# An antibody Fv against a dinitrogenase iron-molybdenum cofactor biosynthesis protein

The binder covers a mixed surface on the dinitrogenase iron-molybdenum cofactor biosynthesis protein: a strand, an arginine-bearing loop, a helix with exposed aspartates, and the tail that follows. All structures and binding effects described here come from computation rather than measurement.

Target sequence: MKIAFATEENKGIESMLAYHFGRCPYYVFVDVRGTEVKSTETKENPFFNSHEPGVAPKFIANEKAEIIIAGGMGPRAIEWFKNLGVKAITTRPRKIKDILQDYFDGNL

Starting Fv: VH: EVQLVQSGAEVKKPGSSVKVSCKASGYNIKSQSLHWVRQAPGQSLEWIGYIMPSLGNLDYNQKFKNRATLTVDNPTNTAYMELSSLRSEDTAFYYCVNSPFGLYYWGQGTLVTVSS VL: DIQLTQSPSTLSASVGDRVTITCRASESVRGIFNNALTWFQQKPGKAPKLLMYAASNLASGVPSRFSGSGSGTEFTLTISSLQPDDFATYYCQQYRSRPWSFGQGTKVEVK

Predicted starting complex, target first:
């Protein structure tokens, strides 16, 4: 399973979660199996300055993410993710390793 | 700014049901977990359960299983907690709480009083 | 189920005192990346307020005189120099295992 995080930093799982899914400098993609992190990959957000609808959600879906996590996203973005088959989660910005712990515990 | 606004205080008779509402603003309720906790006057807190619509998660404290029902109405951005077969021991402040890691944004609380 | 026991149940203190509150868990709340333990503050007639999460992380807007430490089954909340605003009841809470559970509380009151 692959989880995408909108992040403020390029520090892998030590990165801070970004406040907005589409106005973030990076996405960190985490491949998980059960409670194990298999791999991480960071990509710069190619749409940081774009206002075109759906480009960031499509990018995330094209990376095969099943879940997108950010500090915030609007109702239009949530609808885009729903239509693309990506589960959208917002949570308080913190290090993504702490968010991963909550995910593994079934508390997210 | 995130806010959780709950319905007003209720007085109920034993054996009846109560349904407490929790309207969210500043975020989309289906994208975050929402927890319900209660606090009897002068007592500690007790976790009732939670709902996370985007992940399809719903779980209850076994103590409240079969009496508590948690739902979300996405169009109104509102969550509900219904507690049935009320007893005097159910007299408490009921809180909705948004946060996956320790109950961060709290509603103002709803006093439910159960008396004959 | 994980039970949390706080000590002391009541604490009398003066402004300026160092205050330490202990929370003991019946089972480890340690995870892969953190300890799933929260501290919150509650004043009469108010909803609880988050102070610390993951045992040692200070919540946004909480004064730096609050700190948390511990791992596994034993945790402490410390107020380095008690202020008038700090007279309240303090709770620990675990979110490692459902049902989520709370300590019985520690009331910090004026000496």
């Amino acid at each position: 399973m692959k989880i995408a995080f909108a992040t403020e930093e390029n520090k892998g799982i030590e990165s801070m979660l970004a406040y907005h899914f589409g106005r973030c400098p990076y996405y960190v993609f985490v491949d998980v199996r059960g409670t194990e992190v298999k791999s991480t990959e960071t990509k710069e957000n190619p749409f940081f300055n774009s206002h075109e609808p759906g480009v960031a959600p499509k990018f995330i879906a094209n990376e095969k993410a099943e879940i997108i996590i950010a500090g915030g996203m609007g109702p239009r973005a949530i609808e885009w993710f729903k239509n693309l088959g990506v589960k959208a989660i917002t949570t308080r910005p913190r290090k993504i390793k702490d968010i991963l712990q909550d995910y593994f515990d079934g508390n997210l | 700014e995130v806010q959780l606004v709950q319905s007003g205080a209720e007085v109920k008779k034993p054996g009846s049901s109560v349904k407490v509402s929790c309207k969210a603003s500043g975020y989309n309720i289906k994208s975050q977990s929402l927890h319900w906790v209660r606090q009897a006057p002068g007592q500690s807190l007790e976790w009732i359960g939670y709902i996370m619509p985007s992940l399809g998660n719903l779980d209850y404290n076994q103590k409240f299983k079969n009496r508590a029902t948690l739902t979300v109405d996405n169009p109104t951005n509102t969550a509900y907690m219904e507690l049935s077969s009320l007893r005097s021991e159910d007299t408490a402040f009921y809180y909705c709480v948004n946060s996956p890691f320790g109950l961060y944004y709290w509603g103002q609380g709803t006093l439910v009083t159960v008396s004959s | 189920d994980i039970q949390l026991t706080q000590s002391p149940s009541t604490l009398s203190a003066s402004v300026g005192d160092r205050v330490t509150i202990t929370c003991r868990a019946s089972e480890s709340v340690r995870g892969i990346f953190n300890n799933a333990l929260t501290w919150f503050q509650q004043k009469p007639g108010k909803a609880p307020k988050l102070l610390m999460y993951a045992a040692s992380n200070l919540a946004s807007g909480v004064p730096s005189r609050f700190s948390g430490s511990g791992s596994g089954t034993e945790f402490t909340l410390t107020i380095s120099s008690l202020q008038p605003d700090d007279f309240a009841t303090y709770y620990c809470q675990q979110y490692r295992s459902r049902p989520w559970s709370f300590g019985q509380g520690t009331k910090v009151e004026v000496k």

Numbering runs sequentially along each chain. Binder residues are marked heavy or light, and unmarked residues belong to the target. Each round makes one or more swaps in the incumbent, the best design so far.

## Along the target's helix, strand and tail

Round 1 tries light I32T in CDR-L1, where the isoleucine rests against Thr35 and Phe104 and hydrogen-bonds through its backbone to Gln101. The swap leaves the predicted hold on the target about as it was, and the incumbent stays. Threonine keeps the bond but loses the packing, which suggests that this packing contributes little.

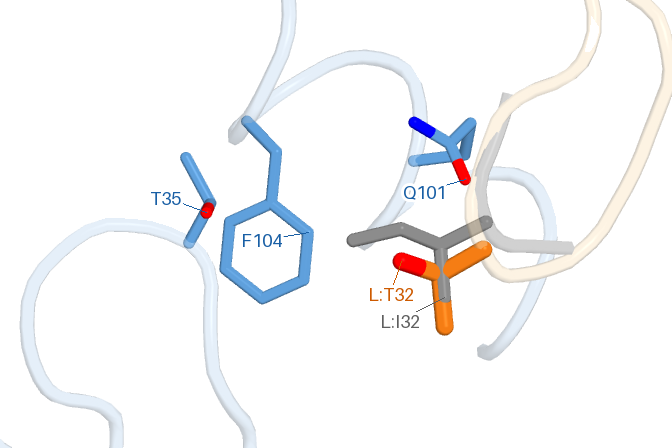
Light I32T, with the old side chain gray, the new one orange, and target Thr35, Gln101 and Phe104 blue. Here and below, any dashes link polar atoms that lie close in one sampled model; a bond that most other predictions lack is treated as absent in the text.

Round 2 tries heavy Q32Y in CDR-H1, replacing a glutamine that touches and hydrogen-bonds to Thr90. Carrying it, the Fv is predicted to be a far weaker binder than the incumbent. No reliable pose emerges; perhaps the rigid ring cannot fit where a flexible amide does.

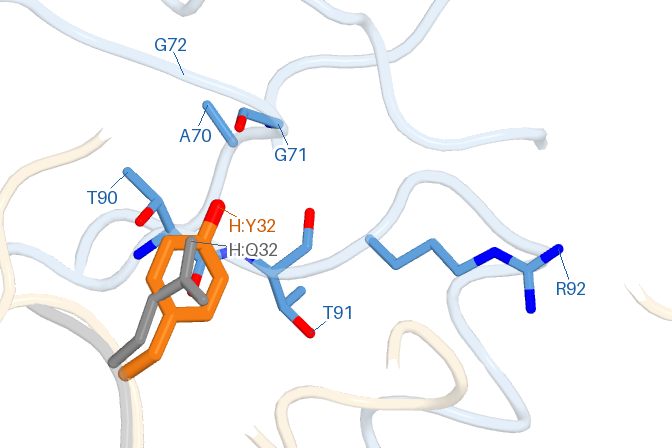
Heavy Q32Y laid onto the earlier pose, near target Thr90, Thr91 and Arg92.

Round 3 combines heavy S31Q/P100N with light R96N/R98Q. Heavy Ser31 pairs backbones with Thr90, and heavy Pro100 grazes Arg94, Asp102 and Asn107. Light Arg96 forms a salt bridge with Asp105, while light Arg98 bonds to Gly106 and Asn107. The computed outcome, against the incumbent, is a large loss. The binder's placement is uncertain, and no single swap can be blamed.

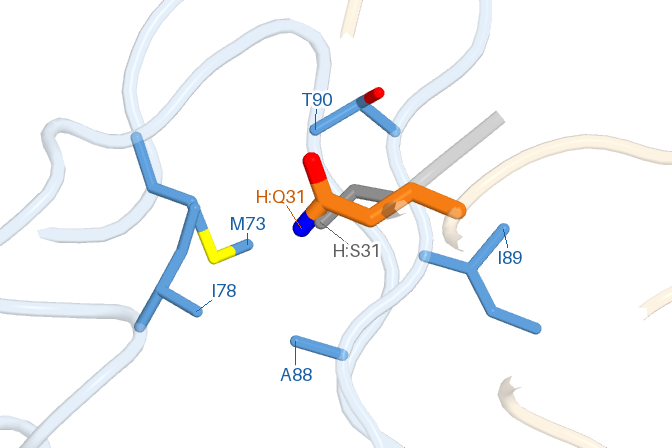
Heavy S31Q near target Ile78, Ala88, Ile89 and Thr90.

Round 4 joins heavy L55F/Y104W to light F33A/R96I. Heavy Leu55 lies against Ile89, heavy Tyr104 against Arg92, and light Phe33 against Ile13 and the helix; light Arg96 pairs with Asp105. Applied to the incumbent, the set is predicted to be severely detrimental to binding. No dependable pose results, though losing both a ring and a salt bridge could contribute.

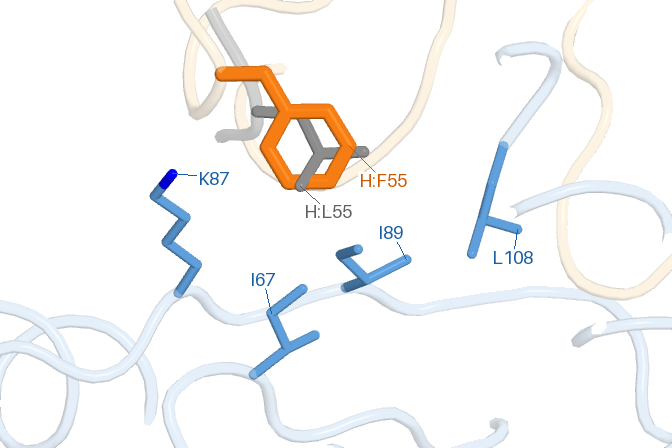
Heavy L55F laid onto the earlier pose, among target Ile67, Lys87, Ile89 and Leu108.

## CDR-H3 and CDR-L3

Round 5 makes heavy P100A, removing the CDR-H3 proline that brushes Arg94, Asp102 and Asn107. The mutant should bind much as the incumbent does, and is not kept. Alanine settles against Arg92, so the proline ring seems dispensable.

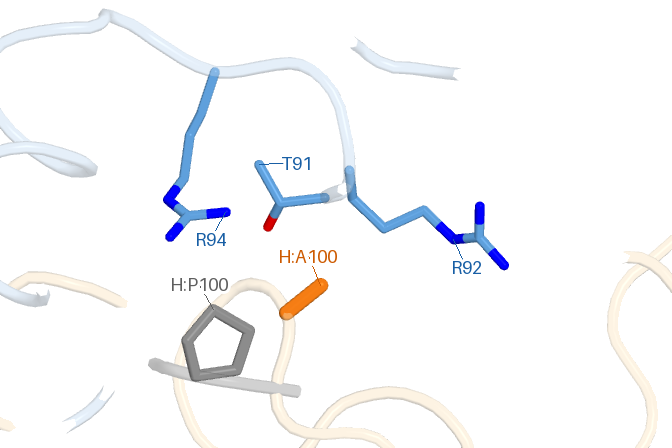
Heavy P100A near target Thr91, Arg92 and Arg94, with the old binder laid onto the new pose.

Round 6 tries light Y95F in CDR-L3, where the backbone bonds to Asn107. Were the binder to take it on, the expected result would be essentially no change, so the incumbent stands. The bond survives while nearby contacts rearrange, suggesting that the hydroxyl matters little.

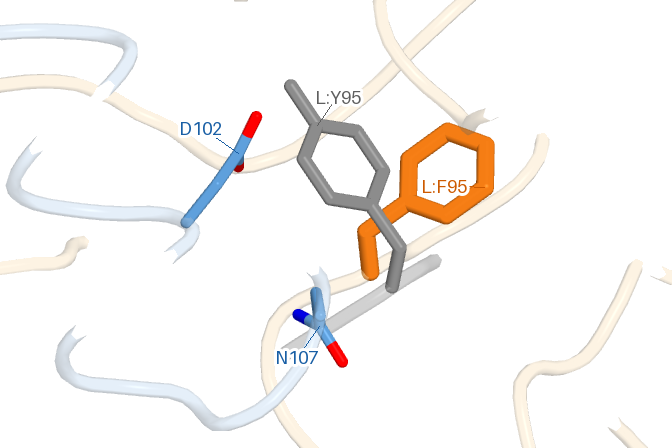
Light Y95F beside target Asp102 and Asn107.

Round 7 tries light R98E, replacing the arginine that bonds to Asn107 and the Gly106 backbone. This leaves the modelled hold far looser than the incumbent's, with no trustworthy pose. Glutamate cannot donate hydrogen bonds as arginine does, and nearby Asp105 may repel it.

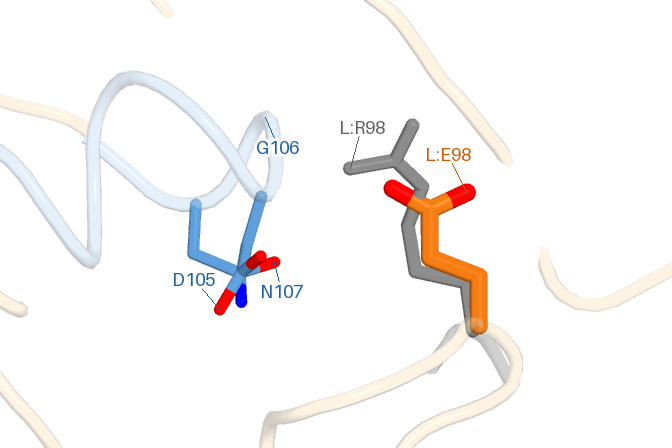
Light R98E beside target Asp105, Gly106 and Asn107.

## The first CDR of each chain

Round 8 makes light F33Y. The phenylalanine contacts Ile13, Lys97, Leu100, Gln101 and Phe104, and its backbone bonds to Gln101. Carrying tyrosine, the Fv is predicted to be a stronger binder, and it becomes the incumbent. The ring still meets Ile13, Lys97 and Gln101, and light Asn34 trades packing on Gln101 for hydrogen bonds. Those bonds also appear in round 6 without benefit, so the contacts do not clearly explain the gain.

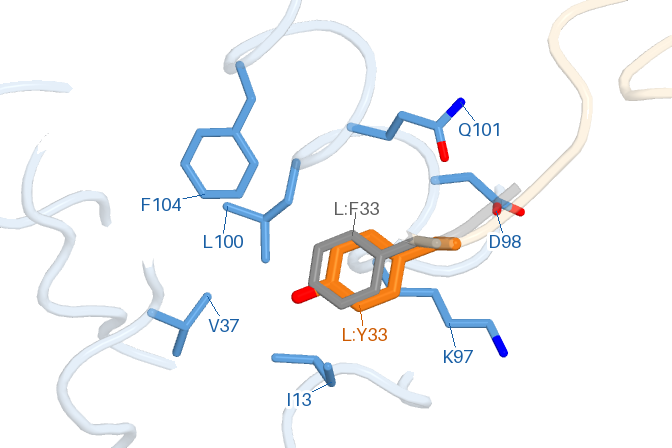
Light F33Y among target Ile13, Lys97, Leu100, Gln101 and Phe104.

Round 9 tries heavy S33L, at a serine that only skims Asn107 and Leu108. The predicted outcome, relative to the incumbent, is a loss. Leucine presses against both residues, but its nonpolar bulk may suit the tail's polar backbone poorly. More contact need not mean a better fit.

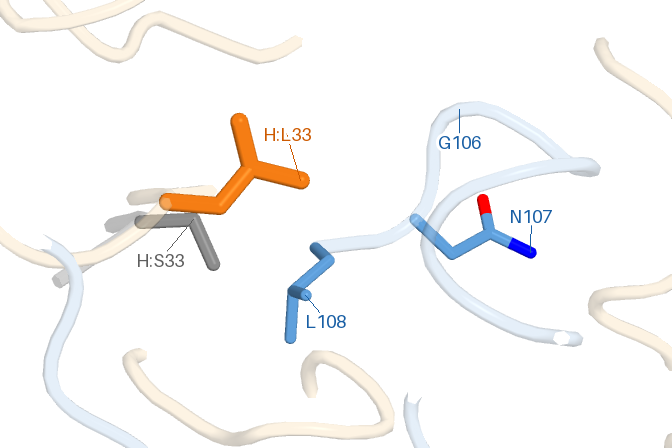
Heavy S33L beside target Gly106, Asn107 and Leu108.

Round 10 tries light N34D, where asparagine hydrogen-bonds to Asp98 and Gln101. The swap is predicted to be detrimental to binding. The binder adopts a different pose in which the aspartate has no lasting partner, plausibly because Asp98 repels it.

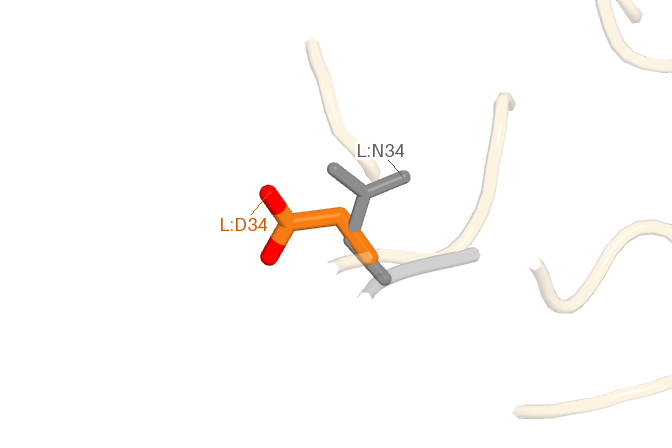
Light N34D, with the old binder laid onto the new pose and no target residue close enough to draw.

## The target's arginine loop and the surrounding surface

Round 11 makes heavy F101G, removing a CDR-H3 ring that leans on Arg94, Asp102 and Asn107. The mutant is expected to bind more avidly than the incumbent, and takes its place. Heavy Gly101 and heavy Pro100 now both bond to Arg92 through their backbones. Glycine's small size and flexibility probably let the two loops approach each other.

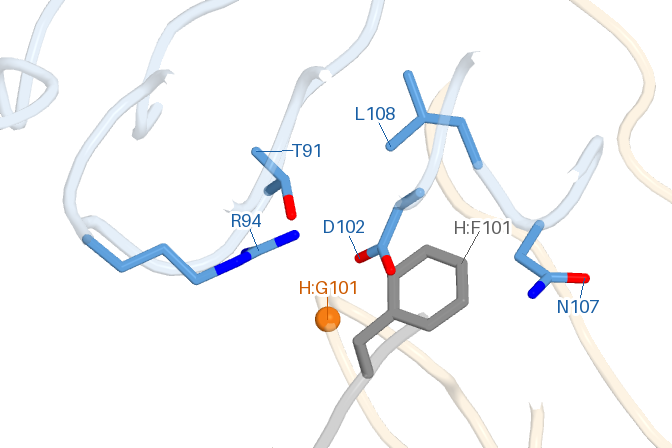
Heavy F101G near target Thr91, Arg94, Asp102 and Asn107.

Round 12 combines heavy S33I with light I32N/Y95T/R96W. Heavy Ser33 skims the tail, light Ile32 meets Thr35, Gln101 and Phe104, light Tyr95 bonds to Asn107, and light Arg96 pairs with Asp105. Were the binder to adopt these, the predicted result would be a large loss of binding. No credible pose emerges; added bulk by the tail and the missing salt bridge are possible causes.

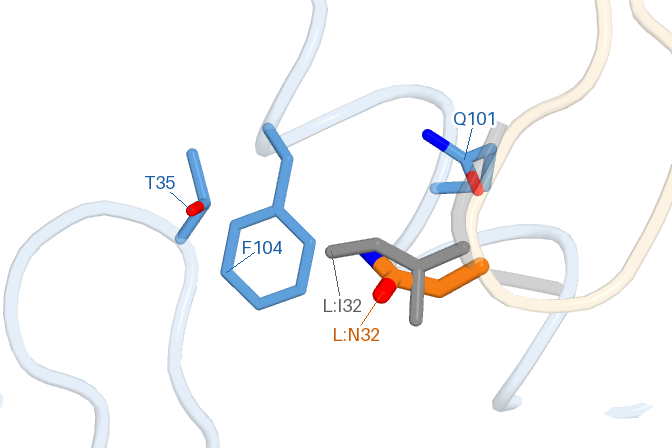
Light I32N laid onto the earlier pose, near target Thr35, Gln101 and Phe104.

Round 13 tries heavy K30R in CDR-H1, where the lysine sits near the similarly charged Lys82. This leaves the computed hold about where it was, and the incumbent remains. Heavy Leu55 picks up a contact with Ile67, but arginine keeps the positive charge near Lys82, which may be why little changes.

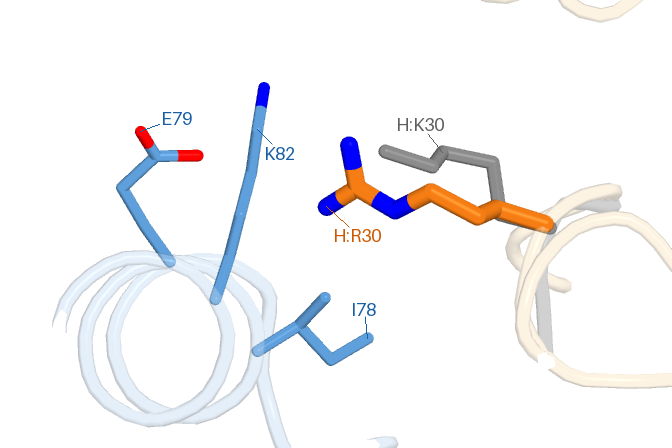
Heavy K30R near target Ile78, Glu79 and Lys82.

Round 14 makes heavy S31L/Q32H/S33D/P100Q. Heavy Ser31 and heavy Gln32 bond to Thr90, heavy Ser33 grazes the tail, and the heavy Pro100 backbone bonds to Thr91, Arg92 and Arg94. Carrying these swaps, the Fv is predicted to be a much weaker binder than the incumbent. Histidine preserves the Thr90 bonds and aspartate adds bonds to Leu108. However, leucine loses the backbone pairing with Thr90, and the new glutamine bonds only to Arg92. These backbone losses may outweigh the additions.

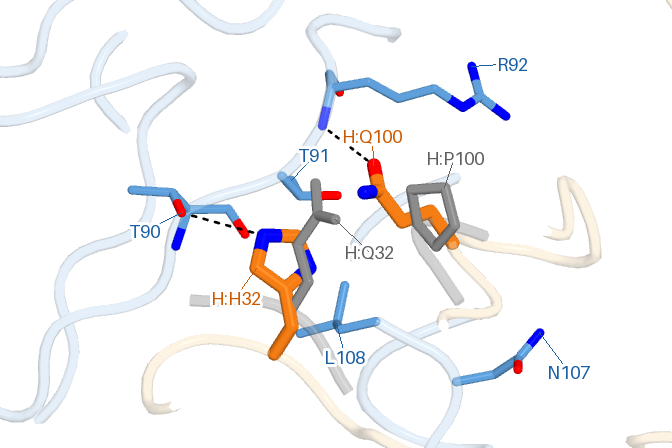
Heavy Q32H/P100Q near target Thr90, Thr91 and Arg92, with the old binder laid onto the new pose.

## Around the target's helix and tail

Round 15 tries light Y33R, replacing the ring that lies against Ile13, Lys97, Gln101 and Phe104. The modelled outcome, against the incumbent, is a large loss. The pose shifts, the arginine ends up near the positive Lys87, and light-chain bonds to Asp98, Gln101 and Asp105 disappear. An aromatic ring here probably helps seat the light chain.

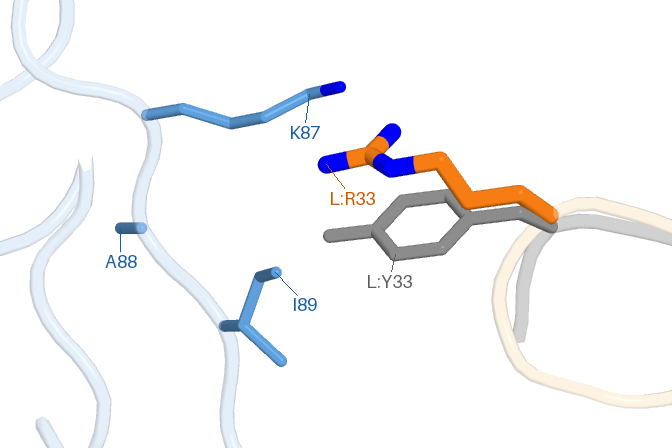
Light Y33R near target Lys87, Ala88 and Ile89, with the old binder laid onto the new pose.

Round 16 combines heavy S99R with light N34H/Y95D/R98K. Heavy Ser99 has no stable partner, light Asn34 engages Asp98 and Gln101, light Tyr95 bonds to Asn107, and light Arg98 bonds to the backbones of Asp105 and Gly106. Applied together, the swaps are predicted to be beneficial for binding, and all are carried forward.

Heavy Arg99 forms a salt bridge with Asp102 and bonds to the Asn107 backbone, despite lying near Arg94. Light His34 both touches and hydrogen-bonds to Asp98 and Gln101, while light Asp95 and light Lys98 keep bonds to Asn107 and Gly106, respectively. Heavy Ser33 gains bonds to the tail as heavy Tyr50 and heavy Pro100 give up bonds of their own. The new salt bridge is a plausible contributor, but no swap is tested alone.

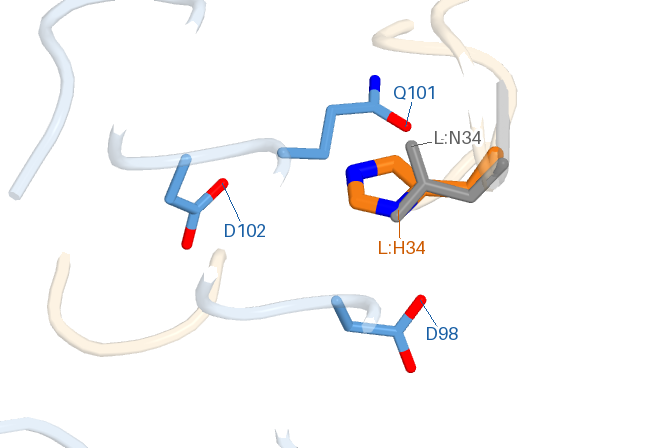
Light N34H beside target Asp98, Gln101 and Asp102.

Round 17 joins heavy K30R/Q32L/R99W to light G31T. Heavy Lys30 brushes Ile78, heavy Gln32 bonds to Thr90, heavy Arg99 engages Asp102 and Asn107, and light Gly31 just reaches Gln101. The mutant is expected to bind far less avidly than the incumbent. Its pose is unresolved, though replacing two polar bonding side chains with hydrophobic ones may be responsible.

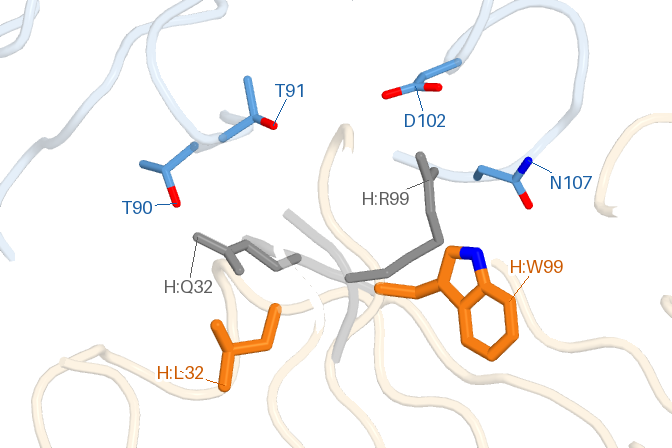
Heavy Q32L/R99W laid onto the earlier pose, near target Thr90, Thr91, Asp102 and Asn107.

## The whole interface

The best design comes from round 16 and carries heavy S99R/F101G with light F33Y/N34H/Y95D/R98K. It is predicted to bind far better than the start, through a confidently modelled interface.

Final Fv: VH: EVQLVQSGAEVKKPGSSVKVSCKASGYNIKSQSLHWVRQAPGQSLEWIGYIMPSLGNLDYNQKFKNRATLTVDNPTNTAYMELSSLRSEDTAFYYCVNRPGGLYYWGQGTLVTVSS VL: DIQLTQSPSTLSASVGDRVTITCRASESVRGIYHNALTWFQQKPGKAPKLLMYAASNLASGVPSRFSGSGSGTEFTLTISSLQPDDFATYYCQQDRSKPWSFGQGTKVEVK

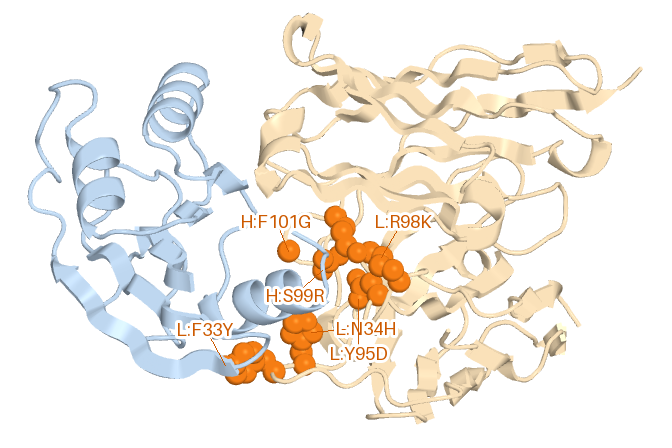
The final complex, with the target pale blue, the binder pale orange, and side chains that differ from the start as orange spheres.

Along the strand and loop, the predictions favor close hydrogen bonding: heavy Ser31 and heavy Gln32 at Thr90, and a glycine at heavy 101 whose backbone reaches Thr91, Arg92 and Arg94. Heavy Met52 and heavy Leu55 supply nonpolar cover for Ile89.

At the helix and tail, they favor an aromatic ring at light 33, preferably tyrosine, a hydrogen-bond donor at light 34, and a small polar residue at heavy 33. The favored design also places arginines at heavy 99 and light 96, opposite Asp102 and Asp105, and a positive donor at light 98 beside Gly106.

The predictions argue against acids at light 34 or 98, arginine at light 33, tyrosine at heavy 32, and nonpolar bulk at heavy 33.